Biochemist: The target is a FABP domain-containing protein from Macrostomum lignano.

Target sequence: MTENSALFGTWEGYKSENIEAVMEKAGASFLVKKVSSNANPTMTISKVDNKVIRIASKMLAFSVEQELELGGIRRFKPPQGDEQDCTAEWRDGKLLVFAGKPGADVRGPDGIVQTREVLDNGEMLLTMQAGDTVGHRWFKRK

Starting minibinder: SDDELVFRFFSLLKRIAEFAEGGLDVDEAIEELAKFVNEIDESDPEIAEDMERFVKAHLEKNGLPAAAFYALRR

Modelled complex:
Amino acid sequence: MTENSALFGTWEGYKSENIEAVMEKAGASFLVKKVSSNANPTMTISKVDNKVIRIASKMLAFSVEQELELGGIRRFKPPQGDEQDCTAEWRDGKLLVFAGKPGADVRGPDGIVQTREVLDNGEMLLTMQAGDTVGHRWFKRK
Amino acid sequence: SDDELVFRFFSLLKRIAEFAEGGLDVDEAIEELAKFVNEIDESDPEIAEDMERFVKAHLEKNGLPAAAFYALRR
């Protein structure tokens, strides 16, 4: 329960690391892998209410918007992907998002974890993990 | 290369949205996109199928009928 309001706002991605490998492990299609690994997104994180966080991402000509329930599960279908069950939580000032196949344990070993944190220099670091595969994106506040 | 293929594909998608937004005739842009996807289908049917999913989503997002694209897919 350690919300960090510094994460709210609009963030412009400027550097990424190992995203194609994470997307491959996560089962992303050819185009999703290439778009994700070759473009840096702009990301808007906002608080909808006390239990719901909204994350809107824009990359090239495409955008994805998702509402996440803190401590609850919401089913989400990305436009070019399969349905997933997602939950979010605050942990030590970081926003963690867990995603898994519908009905599965979203925190289980087959799930995907995204961790967002504000670094000492004021940038946001997104860490993405699928099994043993880890990738990163760095963002500057817009 | 994969990078050139991806660049060309998304350039064609972007052009459709730009023409539609500017009130221009999108039919030529859709024809060029369908021709490109047909060319990919000859060598990489799985990639062409992936592209078709992106085209469907893109046309729907922009309020455009997909029928012209489908009519031009082999």

Structural biologist: Every structure here, and every gain, loss or tie in binding, is computed rather than measured.

Biochemist: What's the predicted verdict on binder mutations D2N+L13F: tighter, looser or the same?

Structural biologist: Looser. In the first helix, N2 still rests on target F30, but position 13 trades target F62 for A61. Binder A57 picks up target P79, while binder K61 loses its hydrogen bond to target S63. The bulkier ring may shift the fit, though neither mutation is isolated.

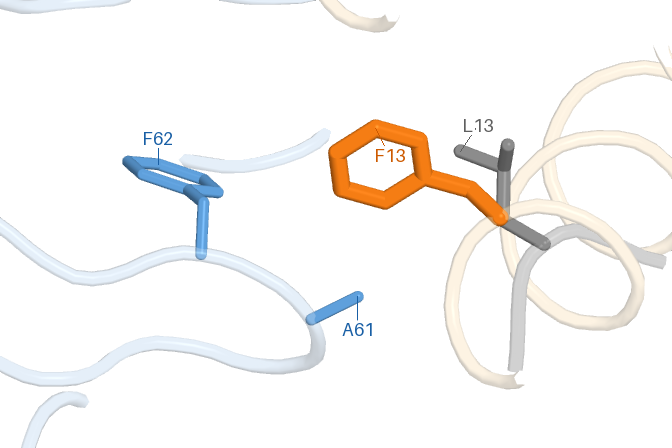
L13F beside target A61 and F62, with the old side chain gray, the new one orange and target residues blue. Dashes in these pictures mark polar contacts in a single prediction; the text goes by what most predictions agree on, which may be fewer bonds.

Biochemist: How does V6N+D50Y+M51E+A57S stack up against the working design?

Structural biologist: Far behind in predicted binding, with no reliable docking. Binder V6 and M51 normally cover target F30 and L31 respectively, and D50 hydrogen-bonds to target S29 and the backbone of F30 and L31. Polar replacements on that greasy patch, plus losing the carboxylate, probably cost too much.

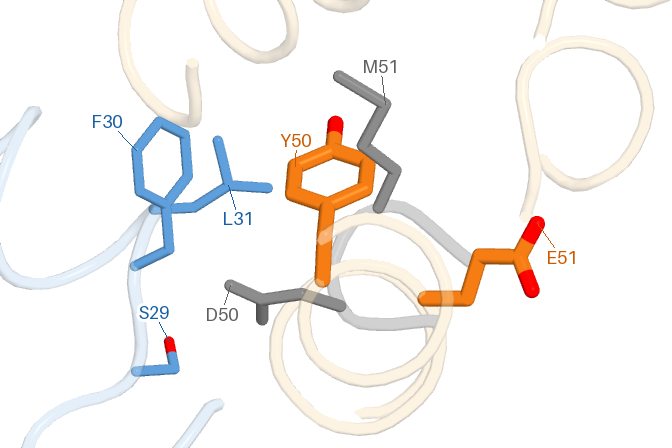
D50Y+M51E near target S29, F30 and L31, superimposed on the working design's pose.

Biochemist: True or false: D2E+I47D is predicted to bind less tightly.

Structural biologist: True, much less, and its placement is uncertain. Both original residues lie against target F30. D2E keeps its charge, so I suspect I47D, which swaps a hydrophobic partner of that ring for an acid.

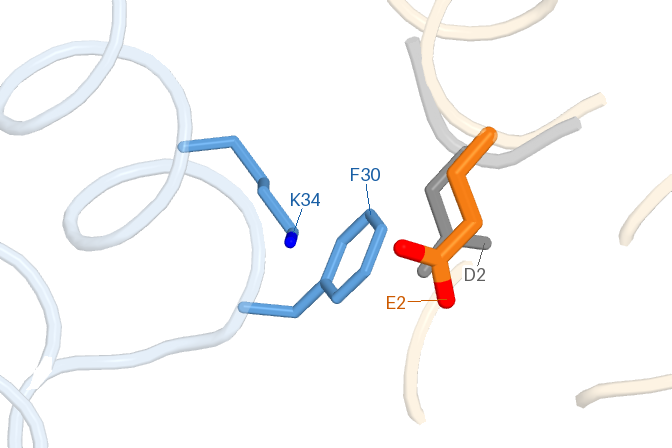
D2E near target F30 and K34, superimposed on the working design's pose.

Biochemist: Does I47F+R53G strengthen the binder's hold?

Structural biologist: No, predicted binding weakens, and the model can't settle on an arrangement. Phenylalanine may fit target F30 less well than isoleucine. Binder R53 only grazes target S29, but glycine there could destabilize the third helix.

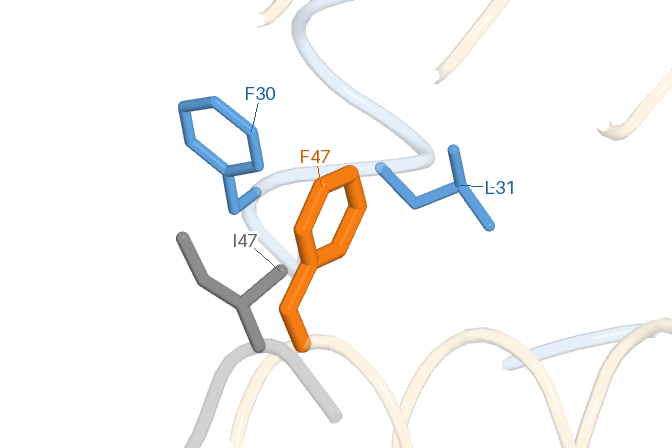
I47F beside target F30 and L31.

Biochemist: Your call on D50L+A57L?

Structural biologist: Much looser in the prediction, with no trustworthy pose. Binder A57 hardly reaches target Q80, so it has little to lose. The likelier problem is L50, which can't accept hydrogen bonds from target S29 or the neighboring backbone.

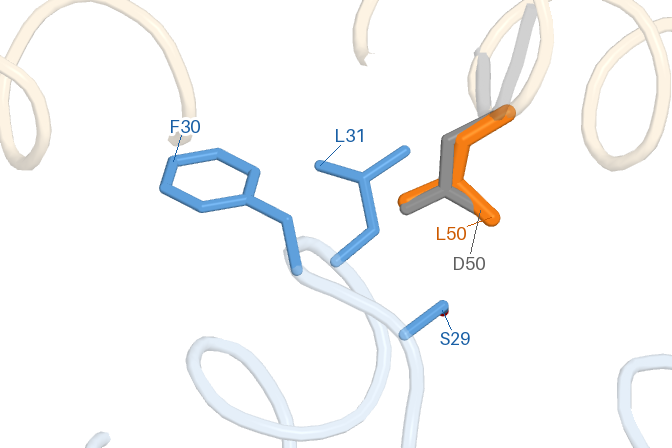
D50L near target S29, F30 and L31, superimposed on the working design's pose.

Biochemist: Where does F7M+D50E stand?

Structural biologist: Ahead in predicted binding, so it becomes the working design. Binder F7 has no stable contact, whereas flexible M7 reaches target N38 and L60. E50 keeps the bonds to target S29 and the L31 backbone, giving up the one to F30. Binder D3 also gains a salt bridge to target K34 and a hydrogen bond to N38. Either mutation could be responsible.

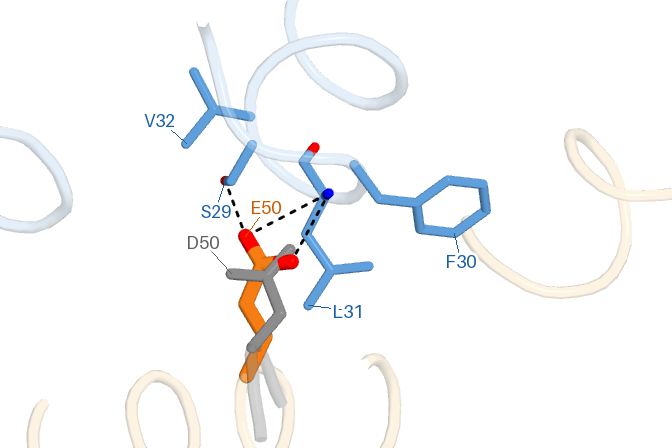
D50E beside target S29, F30, L31 and V32.

Biochemist: True or false: D2S loosens binding.

Structural biologist: False; computed binding is roughly equal, so D2 stays. Serine only brushes target F30 and K34, while binder E50 picks up the F30 backbone bond. Aspartate's contact with F30 seems dispensable.

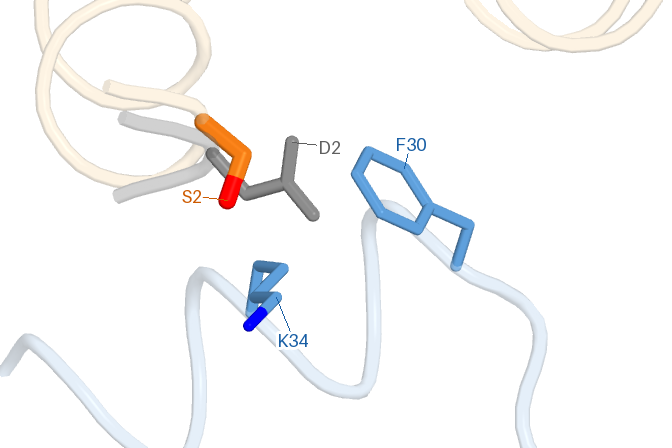
D2S beside target F30 and K34.

Biochemist: Does L13W+E50M improve the grip?

Structural biologist: No, it's predicted to be far weaker, with no dependable docking. Methionine can't replace glutamate's hydrogen bonds to target S29 and L31. Binder L13 now just skims target A61, and tryptophan may be too bulky there.

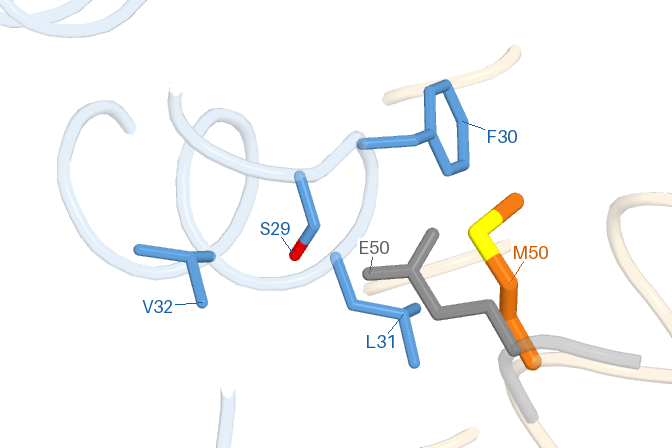
E50M beside target S29, F30, L31 and V32.

Biochemist: Tighter, looser or the same with K14Q?

Structural biologist: Tighter, by prediction, and we carry it forward. Binder K14 has no lasting contact, but Q14 settles against target L60 and A61, and binder F10 gains contact with target F62. A neutral amide probably suits those nonpolar neighbors better than a charge does.

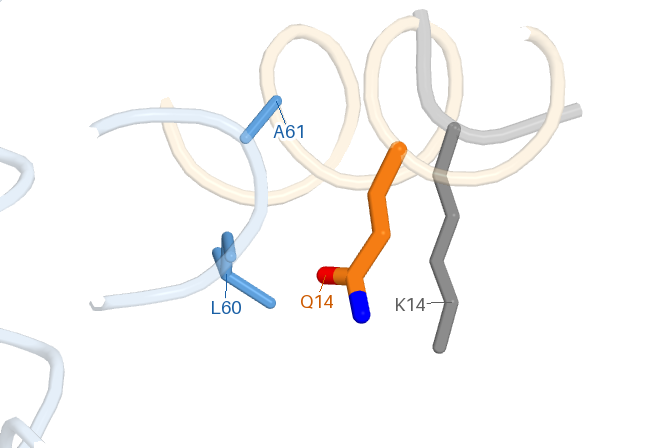
K14Q beside target L60 and A61.

Biochemist: How does F10A+S11R compare?

Structural biologist: It falls behind in the prediction. Binder F10 spans target L31, V35, L60 and F62; alanine keeps only L60. Position 11 goes from grazing L60 to having no steady partner. Binder V6 and L13 pick up target V35 and F62 respectively, but apparently can't replace the ring.

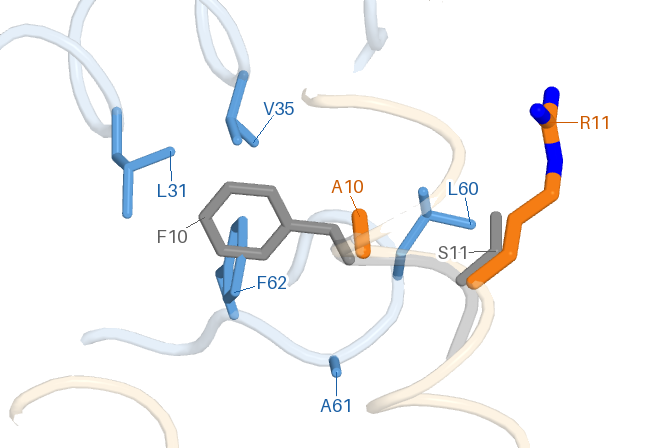
F10A+S11R near target L31, V35, L60, A61 and F62.

Biochemist: True or false: D3T+V6A+S11R+A57I binds less tightly.

Structural biologist: False; it's predicted to bind more tightly and becomes the working design. Binder I57 packs against target P79 and Q80, where alanine scarcely reached. T3 hydrogen-bonds to target K34, giving up the salt bridge and N38. A6 keeps target F30 and K34 but not L31, and R11 has no steady partner. Binder M7 and F10 lose target L60 and F62 respectively. Isoleucine's added bulk is a plausible gain, but it isn't isolated.

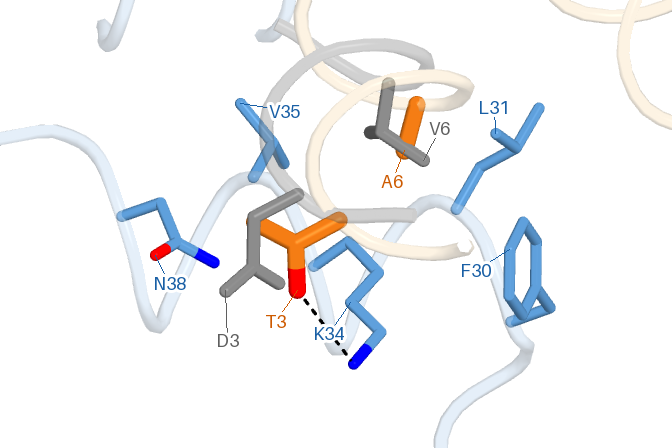
V6A+D3T near target F30, L31, K34, V35 and N38.

Biochemist: Does E50L+M51L+I57M+H58L strengthen binding?

Structural biologist: No, predicted binding drops sharply and the pose is unresolved. Position 50 again loses its carboxylate. The other mutations alter the binder's packing on target L31, P79, Q80 and A61, so the blame may be shared.

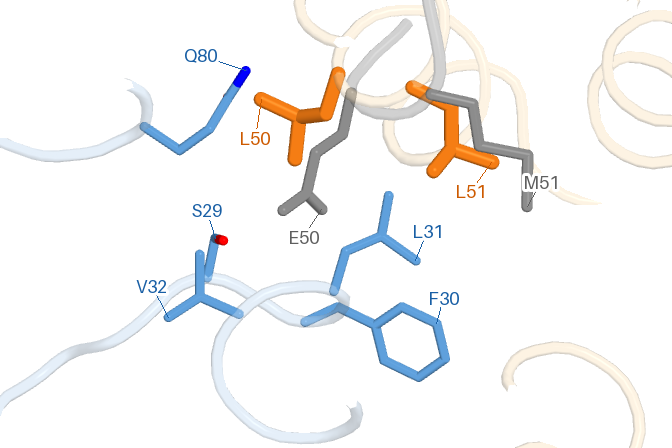
E50L+M51L near target S29, F30, L31, V32 and Q80, superimposed on the working design's pose.

Biochemist: And the verdict on F54W+Y70F?

Structural biologist: Looser, as modelled. Binder W54 touches the same target residues as F54: L31, V32, F62 and Q80. Position 70 has no steady contact either way. Binder H58 and K61 gain backbone hydrogen bonds to target A61 and S63, while binder A6 leaves target F30. These contacts don't clearly explain the decline.

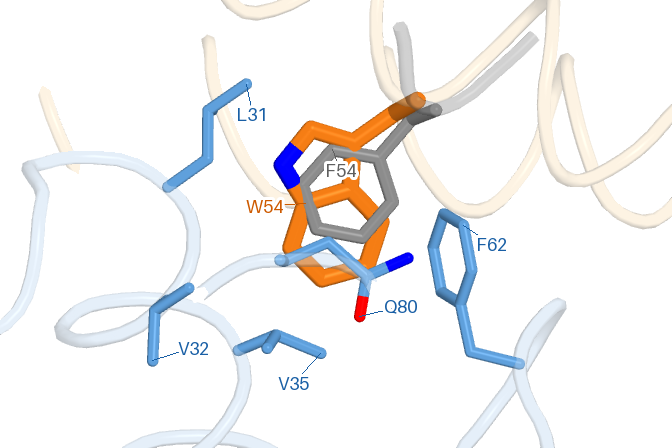
F54W among target L31, V32, V35, F62 and Q80.

Biochemist: How does M7S+I47W+R53M+K61W stack up?

Structural biologist: Far behind computationally, with no credible docking. Binder R53 and K61 hydrogen-bond to target Q80 and S63 in the working design, and their replacements are unlikely to do that. Serine shortens the reach toward target N38, and W47 may crowd target F30.

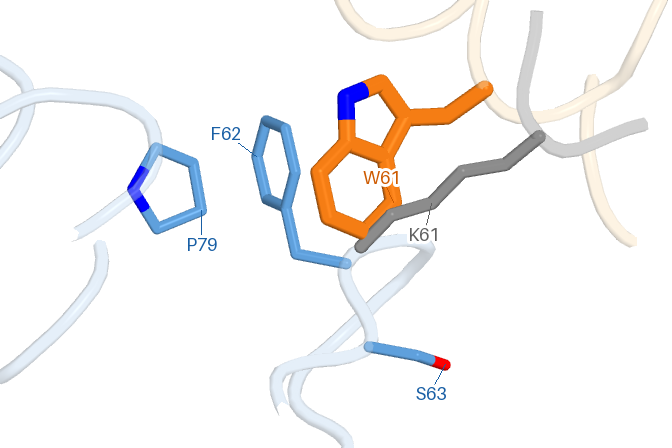
K61W beside target F62, S63 and P79.

Biochemist: True or false: F9I+F10L+R53A+F54L binds less tightly.

Structural biologist: True, far less in the prediction, and no pose is convincing. Binder F9, F10 and F54 all pack around target L31, and smaller aliphatic side chains probably leave gaps. Alanine also can't make R53's bond to target Q80.

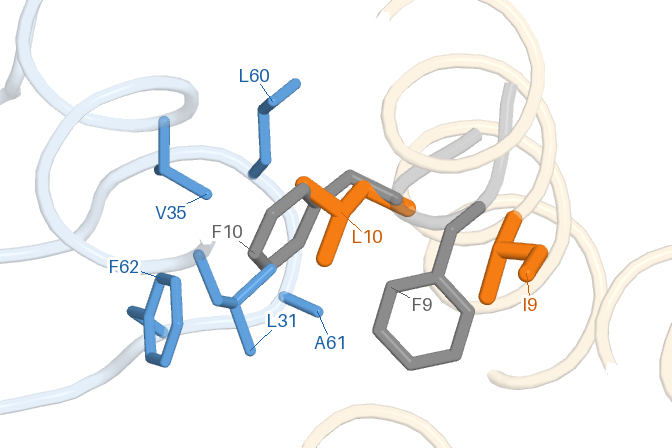
F10L+F9I near target L31, V35, L60, A61 and F62.

Biochemist: Does I47G+R53F+F54R+I57E tighten the hold?

Structural biologist: No, the expected hold is much weaker. Binder G47 loses target F30, and F53 and E57 merely brush target Q80 and P79. Binder R54 hydrogen-bonds to target S29 and keeps Q80, but abandons L31, V32 and F62. A new polar bond seems poor compensation for so much hydrophobic packing.

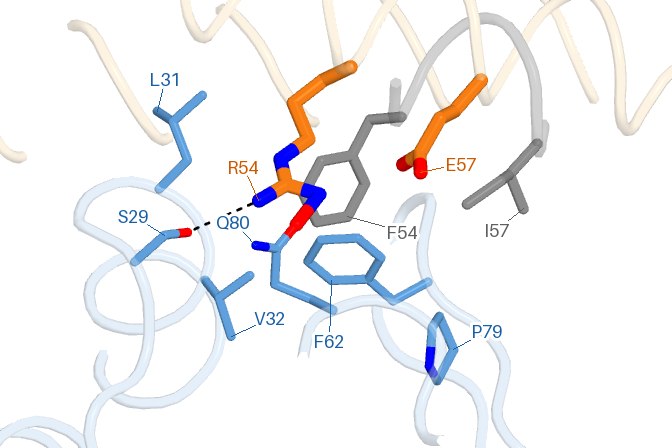
F54R+I57E near target S29, L31, V32, F62, P79 and Q80.

Biochemist: What's your verdict on L13F+Q14A+I47L+K61E?

Structural biologist: Much looser, by prediction. Binder F13 keeps target A61, L47 adds target L31 to F30, and H58 gains target F62. But A14 loses glutamine's packing on target L60 and its bond to the A61 backbone, and binder E61 loses target S63. Binder F54 also leaves target L31 and V32, and I57 leaves Q80, suggesting the damage spreads beyond the mutated sites.

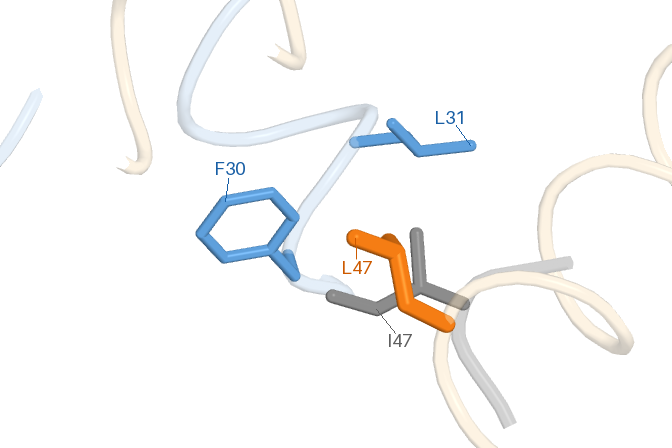
I47L beside target F30 and L31.

Biochemist: Where does F10V+L13V+E50Y+H58D land?

Structural biologist: Far behind in predicted binding, without a reliable placement. Valine probably can't span target L31, V35 and L60 as binder F10 does. Binder L13 and H58, both against target A61, become shorter, and position 50 loses its acid.

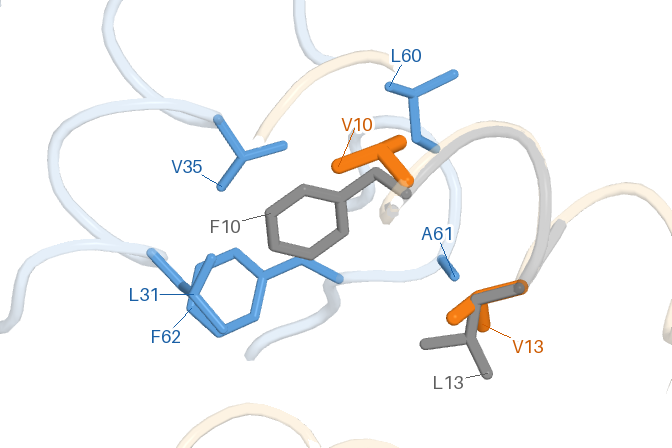
F10V+L13V near target L31, V35, L60, A61 and F62, superimposed on the working design's pose.

Biochemist: Which design comes out best overall?

Structural biologist: The one carrying D3T+V6A+F7M+S11R+K14Q+D50E+A57I. It's predicted to bind far better than the start, with a confidently modelled interface.

Final sequence: SDTELAMRFFRLLQRIAEFAEGGLDVDEAIEELAKFVNEIDESDPEIAEEMERFVKIHLEKNGLPAAAFYALRR

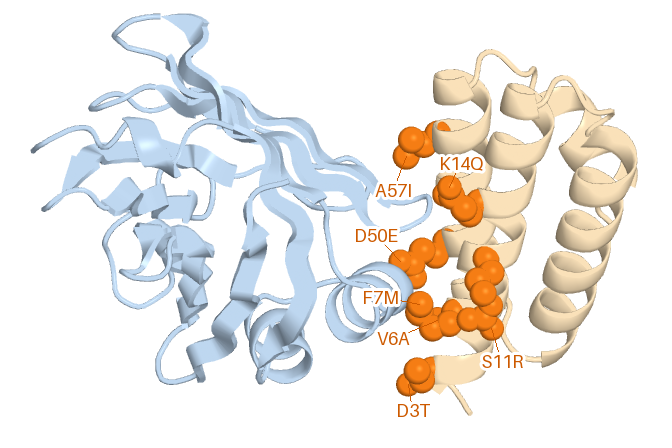
The final complex, with the target pale blue, the binder pale orange and side chains that differ from the start as orange spheres.

Biochemist: So what does this target want from a binder?

Structural biologist: The predictions favor hydrophobic cover for target F30, L31, V32 and V35, supplied by the binder's first and third helices: phenylalanines at 9, 10 and 54, isoleucine at 47 and methionine at 51. Beside that patch they favor an acid at binder position 50, hydrogen-bonding to target S29 and the nearby backbone.

Around the edges, they favor binder Q14 against target L60 and A61, the only gain traced to a single mutation. Binder M7 at target N38 and I57 at P79 and Q80 come with improved mutants, while R53 and K61 supply hydrogen bonds to target Q80 and S63. Position 2 tolerates serine.

They argue against removing the acid at 50, shrinking the phenylalanines, putting charges at 47, 51 or 54, or placing aromatic rings at 13 or 47. Those warnings come from combined mutations, so each is an inference.